Side-chain replacements in a nanobody against an S23 ribosomal protein

The starting design was a nanobody modelled against the S23 ribosomal protein from Bacteroidota. All structures and binding effects here were computed, and none was measured.

Target sequence: MKRFEDLEVYQKAFEFSIKIYKITSSKIFDSNIKNQIQRAVLSIPLNIAEGFELQSNKQFVKFLYISKGSSGEVRSLLRICERLEYLESKNVQELIIESENISKQLSKFINYLKRSEIY

Starting nanobody sequence: QVKLEESGGGLVQAGGSLRLSCAASGSDFDDLSIGWFRQAPGKEREFVADIFFIRGRTYYADSVKGRFTIYRDNYKNTVYLQMNSLKPEDTAVYYCNAMDFRTLDEYWGQGTQVTVSS

This is the structural model for those sequences.
């Protein structure tokens, strides 16, 4: 039986969300930036899960694009956090790599699913 | 590592039939979405047919609908492409393609030649 919890991209997005929450909650006191990055990162696994439960590959692709967009938002906010010195450059670079890997996996999934929606 | 082994290609007269086989090993077969692409000389590789891992739905390119049938045999870990009413324009190298549900890793076979003569 296939579940969204079995997807490695979901598992990675889930763990990434936990990591971002822990780091930002302990190190960022700018509530606007903290809330925005936390909302964006949580959107990644949640939209994977929501799209998976729909019965249409076309709808699944729609939600995967939302997840991919949210991963880009997280990367932008991480670079802002680095420039504002809320987070150390070494930690930011590691988190950006993680976000980019998730984004690449989402692109692979999207491209695969779109084969069925085209033909 | 998943390995895909295509077979069943060959030379056939127009109007004839062939069945291609793609045997998969090195992963849980139930986790694979398996399909076929083809590439004619001087043309881009194009989609032919697919069995998706979610709900087992099948998809076909418009150019092959009604003539080709894709199906899987879980006991043999093999996906078949039954090609009927073959036309010269079906001449191409046919490639098996798989995606692992869990990892989203993609795999390609080495291809099998199908030649349809007039």
């Amino acid at each position: 039986m296939k579940r969204f919890e079995d997807l490695e991209v979901y598992q990675k997005a889930f763990e990434f969300s936990i990591k971002i929450y822990k780091i930002t909650s302990s190190k960022i006191f700018d509530s606007n930036i903290k809330n925005q990055i936390q909302r964006a990162v949580l959107s990644i696994p949640l939209n994977i899960a929501e799209g998976f439960e729909l019965q249409s590959n076309k709808q699944f692709v729609k939600f995967l694009y939302i997840s991919k967009g949210s991963s880009g938002e997280v990367r932008s906010l991480l670079r802002i956090c680095e420039r504002l010195e809320y987070l150390e450059s070494k930690n930011v670079q590691e988190l950006i790599i993680e976000s980019e890997n998730i984004s690449k996996q989402l692109s692979k999934f999207i491209n695969y699913l779109k084969r069925s929606e085209i033909y | 590592q998943v390995k895909l082994e295509e077979s069943g290609g060959g030379l056939v007269q127009a109007g004839g039939s062939l069945r291609l086989s793609c045997a998969a090993s090195g992963s849980d077969f139930d986790d694979l979405s398996i399909g076929w692409f083809r590439q004619a000389p001087g043309k881009e590789r194009e989609f032919v047919a697919d069995i998706f891992f979610i709900r087992g739905r099948t998809y076909y390119a418009d150019s092959v609908k009604g003539r080709f049938t894709i199906y899987r045999d879980n006991y043999k870990n093999t996906v078949y492409l039954q090609m009927n009413s073959l036309k010269p324009e079906d001449t191409a190298v046919y490639y098996c393609n798989a995606m692992d549900f869990r990892t989203l890793d993609e795999y390609w076979g080495q291809g099998t030649q199908v030649t349809v003569s007039s």

Residues are numbered sequentially along each chain, without an antibody numbering scheme. The nanobody's CDR3 loop lay across the target's N-terminal stretch and the helical face running from Gln105 to Arg115. CDR1 reached target Lys2 and Tyr112, while CDR2 met Tyr112 and the region from target Phe52 to Asn57. Two framework phenylalanines, Phe37 and Phe47, rested against target Arg115 and Tyr119, respectively. Every replacement below was made in the nanobody, and each mutant was compared with its parent, the best design up to that point.

The Met99Phe/Phe101Trp mutant was examined for binding, and the predicted result was a gain over the starting design. In CDR3, Met99 had touched target Tyr112, whereas Phe99 reached both Phe109 and Tyr112. Trp101 kept the old ring's contacts with target Lys2, Asp6, Leu7 and Phe52. Larger aromatic surfaces plausibly suited this ring-rich patch, even with nanobody Asp105 losing its salt bridge to target Lys108. Neither replacement could be credited alone, and both were carried forward.

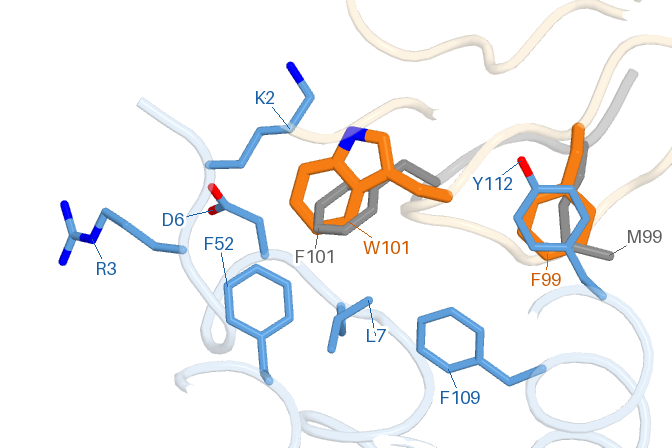
Met99Phe/Phe101Trp near target Lys2, Leu7, Phe52, Phe109 and Tyr112, with old side chains gray, new ones orange and target residues blue. The close-ups each come from a single predicted structure, whose polar contacts are dashed; the text counts only contacts that most of the models share.

With Phe53Ser, the parent was predicted to be by far the better binder. This CDR2 ring had lain against target Lys2, Phe109 and Tyr112, while serine only grazed Lys2 and Tyr112. Nanobody Trp101 also lost contact with target Phe52. A small polar residue apparently offered nothing to make up for the lost packing.

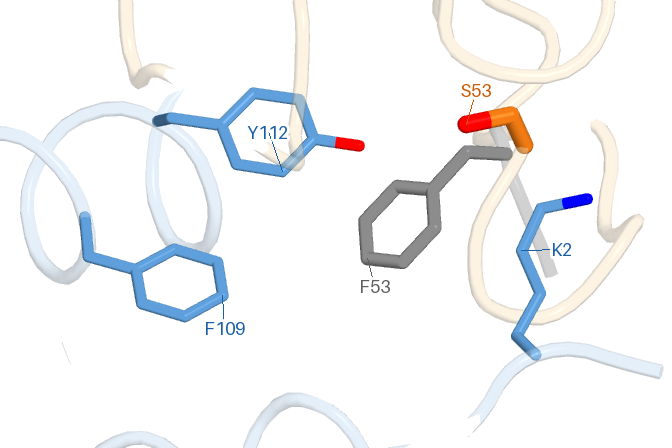
Phe53Ser with target Lys2, Phe109 and Tyr112.

Carrying Phe52Lys, the modelled complex appeared about as stable as the parent's. The nanobody's Phe52, in CDR2, had contacted target Asn57, Tyr112 and Leu113. Lysine kept the last two and hydrogen-bonded to Ser116, but brought its positive charge close to target Arg115. These effects may have cancelled, and the parent was retained.

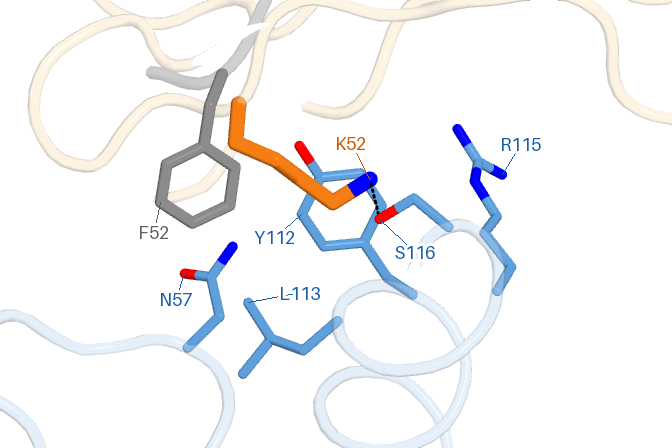
Phe52Lys with target Asn57, Tyr112, Leu113, Arg115 and Ser116.

Our model suggested that Phe52Lys/Arg102Ser greatly hindered recognition of the target. No reliable binding arrangement emerged. In the parent, Arg102 of CDR3 had formed a main-chain hydrogen bond with the backbone of target Glu8. Since Phe52Lys alone had been tolerated, suspicion fell on removing the arginine beside that acidic residue.

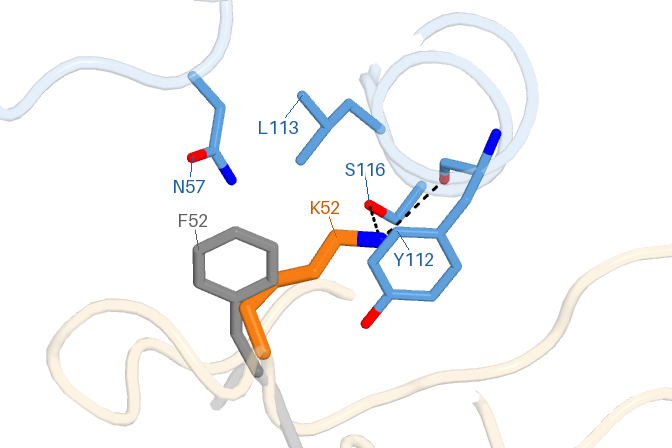
Phe52Lys, from the Phe52Lys/Arg102Ser mutant, with target Asn57, Tyr112, Leu113 and Ser116.

In silico, Phe53Pro raised the expected affinity. Proline gave up the ring's contacts with target Lys2, Phe109 and Tyr112 and settled against Met1. Nanobody Asp31 and Ile54 also gathered around that methionine, and Asp30 formed a backbone hydrogen bond with it. Proline is nonpolar and restricts the backbone, so it may have shaped CDR2 to receive the target's N-terminus in a way serine could not. This mutant became the parent.

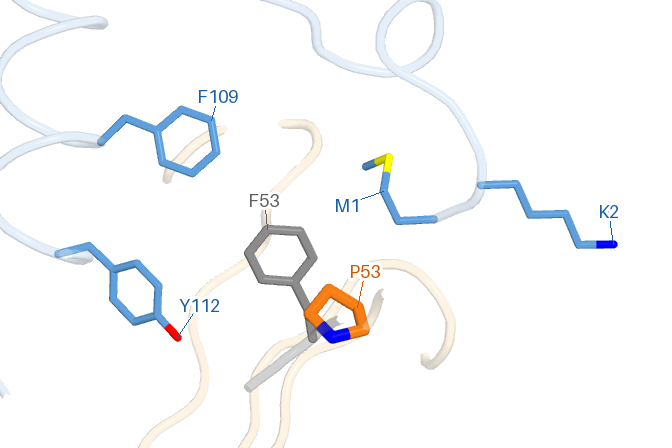
Phe53Pro with target Met1, Lys2, Phe109 and Tyr112.

For the nanobody carrying Asp31Tyr/Tyr59Thr, predicted association was disfavored relative to the parent. In CDR1, Tyr31 traded the aspartate's contact with target Met1 for packing and a hydrogen bond with Asp6. In CDR2, the shorter Thr59 scarcely reached target Asn57, which tyrosine had lain against. Nanobody Pro53 also left Met1. Loosening the hold on the N-terminus was a possible cause, but the two replacements could not be separated.

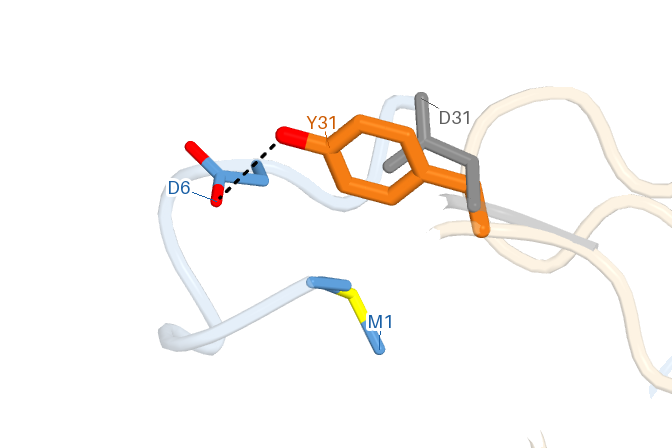
Asp31Tyr, from the Asp31Tyr/Tyr59Thr mutant, with target Met1 and Asp6.

Binding was examined for Tyr59His, and the computed result was rough parity with the parent. Histidine replaced the tyrosine's packing against target Asn57 with a hydrogen bond and also contacted Ser116. Either polar ring seemed adequate beside these polar residues, and tyrosine stayed.

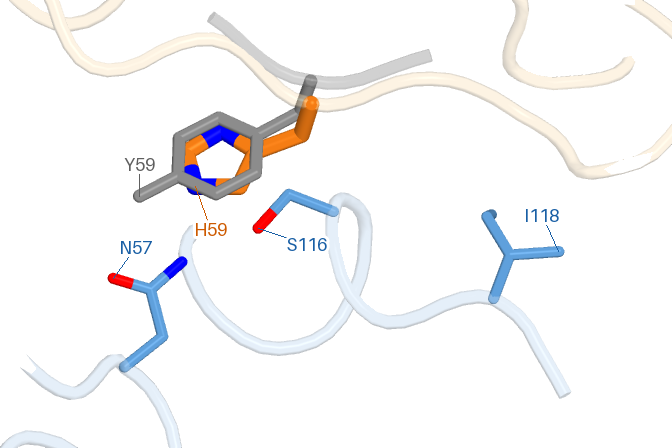
Tyr59His with target Asn57, Ser116 and Ile118.

With Thr103His, the parent was approximately matched as a predicted binder. Both side chains at this CDR3 position only brushed target Glu8 and Gln105, which probably explained the indifference. The replacement was not kept.

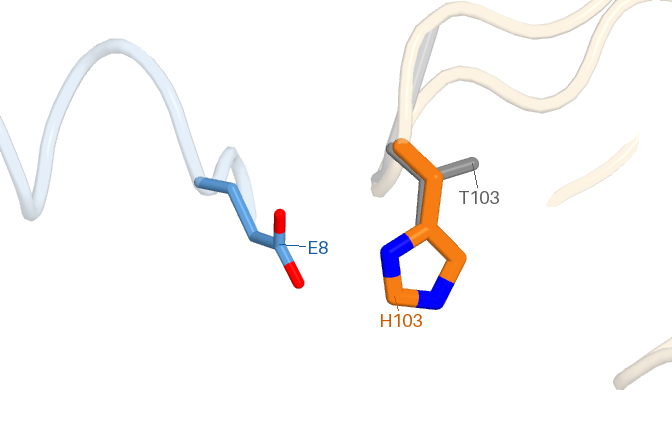
Thr103His with target Glu8.

Carrying Ser33Leu, the modelled complex appeared far less stable than the parent's. Ser33 in CDR1 had sat against target Tyr112 and hydrogen-bonded to it. With leucine, the nanobody could not be placed on the target with any certainty. A bulky, branched side chain may simply have lacked room beside the tyrosine.

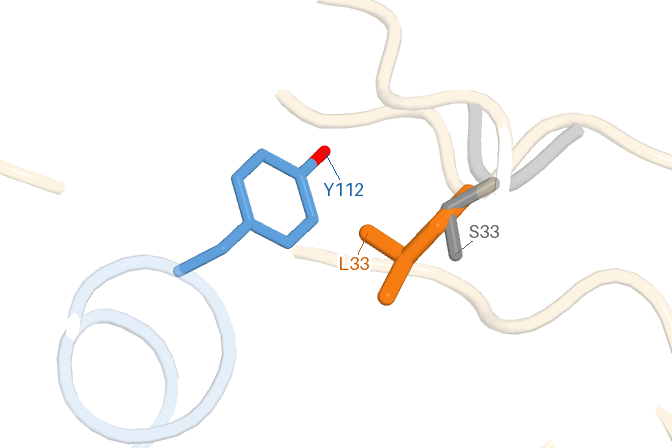
Ser33Leu with target Tyr112.

Our model suggested that Asp31Glu/Leu104Ile hindered recognition. Glu31 touched target Met1 just as aspartate had. In CDR3, Ile104 kept the leucine's contacts with target Gln105, Lys108 and Phe109 and added Val9. These contacts did not explain the loss, and neither conservative replacement could be singled out.

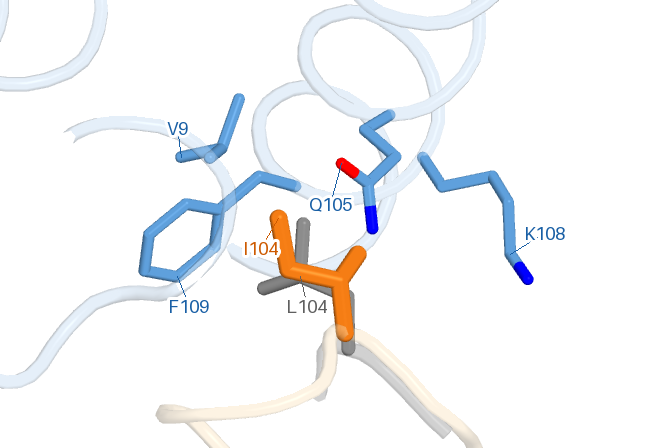
Leu104Ile, from the Asp31Glu/Leu104Ile mutant, with target Val9, Gln105, Lys108 and Phe109.

In silico, Glu106Arg lowered the expected affinity. The CDR3 glutamate had formed a salt bridge with target Arg115, whereas arginine made only glancing contact with Tyr112 and Glu117. Nanobody Phe37 and Asn97 lost their hold on Arg115 too. Reversing the charge had probably disturbed the whole group around that target arginine.

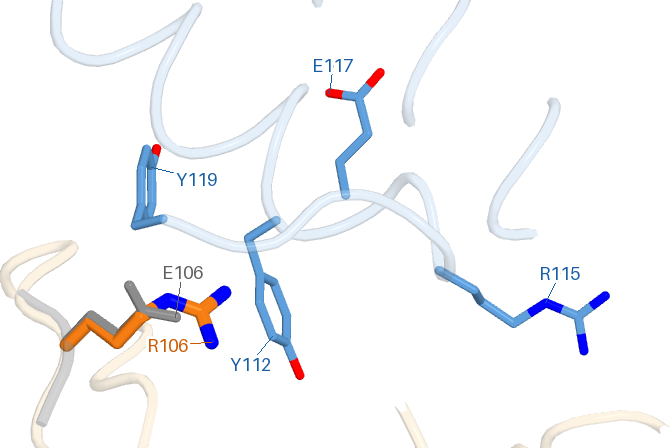
Glu106Arg with target Tyr112, Arg115, Glu117 and Tyr119.

For the nanobody carrying Arg102Tyr, predicted association was strongly disfavored relative to the parent. Arg102 had lain along target Glu8 in addition to pairing with its backbone, and the tyrosine mutant gave no dependable arrangement. A large neutral ring was apparently no substitute for a flexible, positive side chain here.

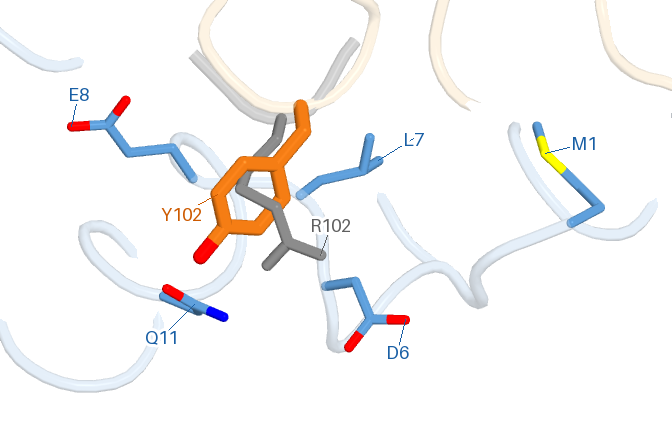
Arg102Tyr with target Met1, Asp6, Leu7, Glu8 and Gln11.

Binding was next examined for Arg102Asn, and the computed result was a large loss relative to the parent. Asparagine still hydrogen-bonded to the backbone of target Glu8, but the arginine's backbone pairing and packing were gone. Together with the serine and tyrosine mutants, this suggested that arginine's reach and charge mattered beside Glu8.

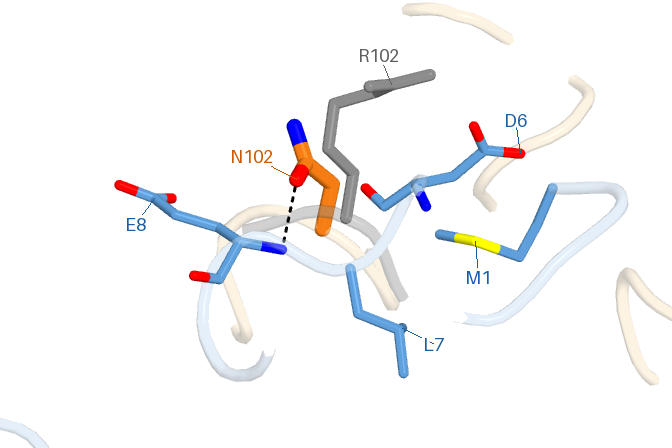
Arg102Asn with target Met1, Asp6, Leu7 and Glu8.

With Ser33Gly, the parent was predicted to be outperformed as a binder. Glycine hardly met target Tyr112, and the hydrogen bonds to that tyrosine from nanobody Ser33 and Asp50 both disappeared. Instead, nanobody Trp101 hydrogen-bonded to Tyr112 and gained contact with target Met1, while Phe47 came against target Arg115. Read alongside the leucine mutant, this suggested that space at position 33 was worth more than the serine's hydrogen bond. The glycine was carried forward into the new parent.

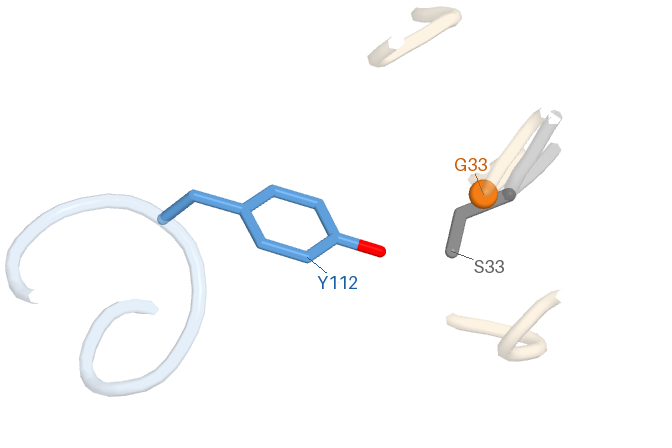
Ser33Gly with target Tyr112.

Carrying Phe99Trp/Leu104Ile, the modelled complex appeared much less stable than the parent's. Trp99 kept the contacts with target Phe109 and Tyr112 and added a hydrogen bond to Tyr112. Ile104 retained target Phe109 but exchanged Val9 and Gln105 for Lys108. Meanwhile, nanobody Asp30, Asp31 and Pro53 all released target Met1. The altered CDR3 may have shifted the nanobody off the N-terminus, though neither replacement was isolated.

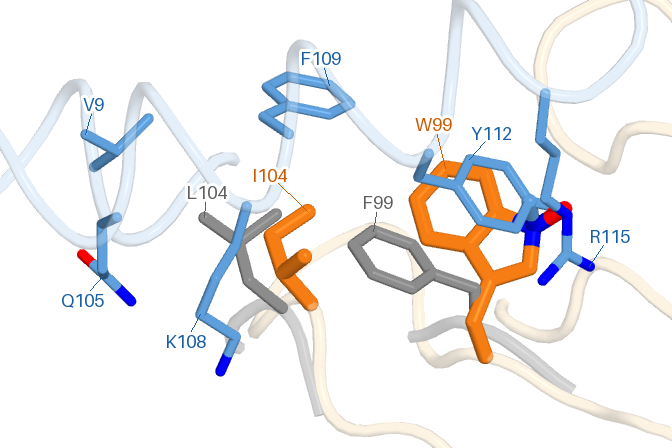
Phe99Trp/Leu104Ile with target Val9, Gln105, Lys108, Phe109, Tyr112 and Arg115.

Our model suggested that Phe52Leu had little effect on recognition. Leucine kept only faint contact with target Asn57 and Tyr112 and none with Leu113. New hydrogen bonds, from nanobody Tyr59 to target Asn57 and between the backbones of Pro53 and target Met1, may have compensated. The parent was retained.

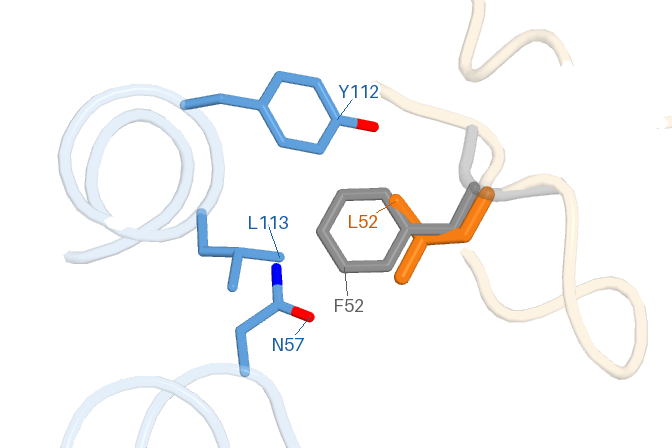
Phe52Leu with target Asn57, Tyr112 and Leu113.

In silico, Asp50Ile/Phe99Trp sharply lowered the expected affinity. In this parent, Asp50 of CDR2 formed a salt bridge with target Arg115, which the nonpolar isoleucine could not replace. Trp99 again contacted target Phe109 and Tyr112, and nanobody Asp30 and Asp31 again lost target Met1. That recurrence hinted that tryptophan was too large at position 99, but the missing charge pair could also have been responsible.

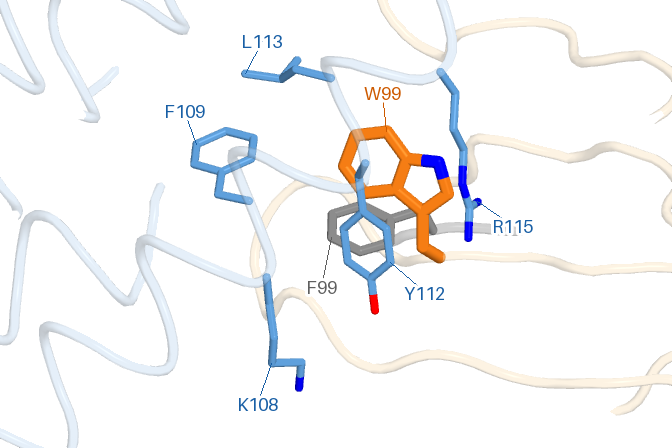
Phe99Trp, from the Asp50Ile/Phe99Trp mutant, with target Lys108, Phe109, Tyr112, Leu113 and Arg115.

For the nanobody carrying Phe52Ser, predicted association was about on par with the parent. Serine made no lasting contact in place of the ring's packing against target Asn57, Tyr112 and Leu113. Nanobody Tyr59 gained a hydrogen bond to the backbone of target Asn57, while Asp50 lost its salt bridge to target Arg115. Phenylalanine stayed, although the tolerance of lysine, leucine and serine implied that it contributed less than its contacts suggested.

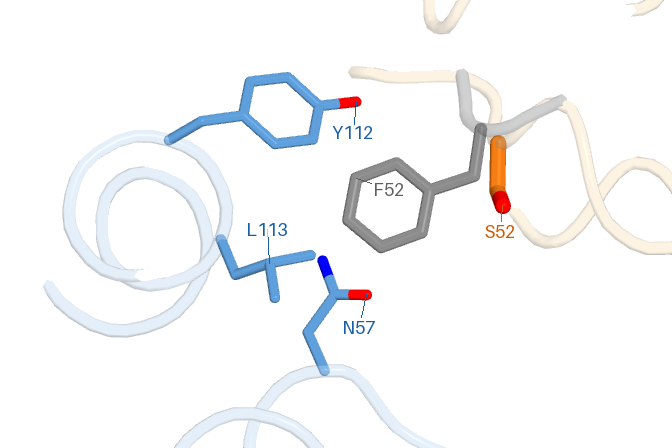
Phe52Ser with target Asn57, Tyr112 and Leu113.

Binding was examined for Leu104Arg, and the predicted result was a large loss relative to the parent. Arginine still contacted target Gln105 and Phe109, and it added a salt bridge to Glu8 and hydrogen bonds to Gln105 and Lys108. However, it lost target Val9, and nanobody Arg102 no longer lay along Glu8. The new charge may have been costly in a partly nonpolar site, and may also have competed with Arg102 for the glutamate.

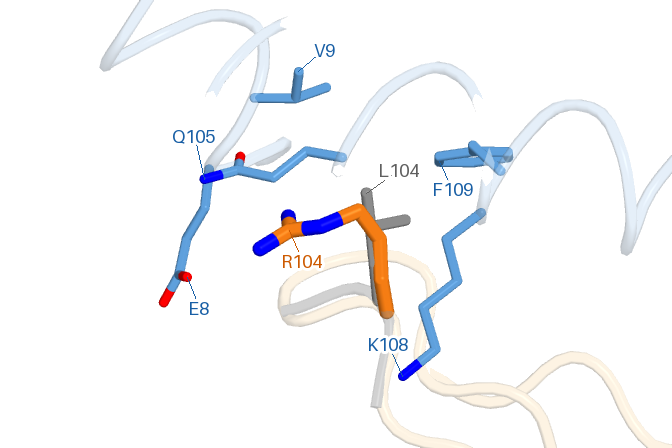
Leu104Arg with target Glu8, Val9, Gln105, Lys108 and Phe109.

The best design overall carried Ser33Gly/Phe53Pro/Met99Phe/Phe101Trp. It was predicted to bind far better than the starting nanobody, and its interface was modelled with confidence.

Final nanobody sequence: QVKLEESGGGLVQAGGSLRLSCAASGSDFDDLGIGWFRQAPGKEREFVADIFPIRGRTYYADSVKGRFTIYRDNYKNTVYLQMNSLKPEDTAVYYCNAFDWRTLDEYWGQGTQVTVSS

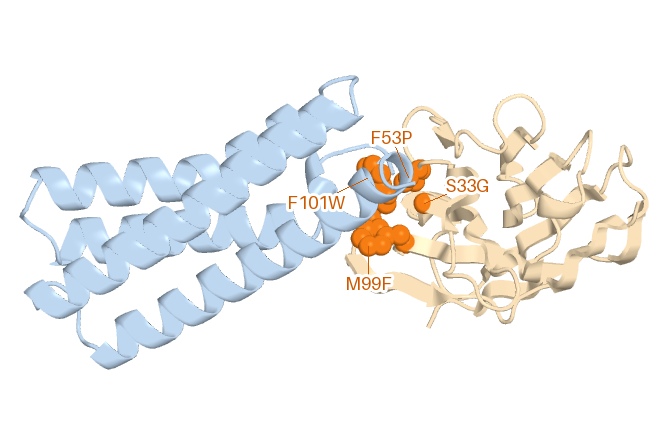
The final complex, with the target pale blue, the nanobody pale orange and side chains that differ from the start shown as orange spheres.

Taken together, the predictions favored aromatic side chains against the target's helical Phe109 and Tyr112. Nanobody Phe99 and Trp101, introduced together, covered this patch, with the tryptophan finally also reaching target Met1, Phe52, Phe60 and Leu113. Glycine at position 33 appeared to leave room beside Tyr112, and proline at 53 helped positions 30, 31 and 54 gather around target Met1. Leucine at 104 suited the site formed by target Val9, Gln105 and Phe109.

Complementary charges were favored on either side. Target Glu8 called for arginine at nanobody position 102, which in the final design supplied backbone pairing, packing and a salt bridge. Target Arg115 was best met by Glu106, supported by Asn97, Phe37, Phe47 and Asp50, although the Asp50 salt bridge was not always needed. Nanobody position 52 accepted varied side chains, and positions 59 and 103 accepted histidine.

The predictions argued against bulk at nanobody position 33, serine at 53, neutral replacements at 102, and arginine at 104 or 106. Tryptophan at 99, isoleucine at 50 or 104, threonine at 59, and tyrosine or glutamate at 31 appeared only in disfavored pairs, so their individual effects remained uncertain. Added hydrogen bonds and salt bridges were a poor guide to predicted binding when they came at the expense of the fit around target Met1 or Glu8.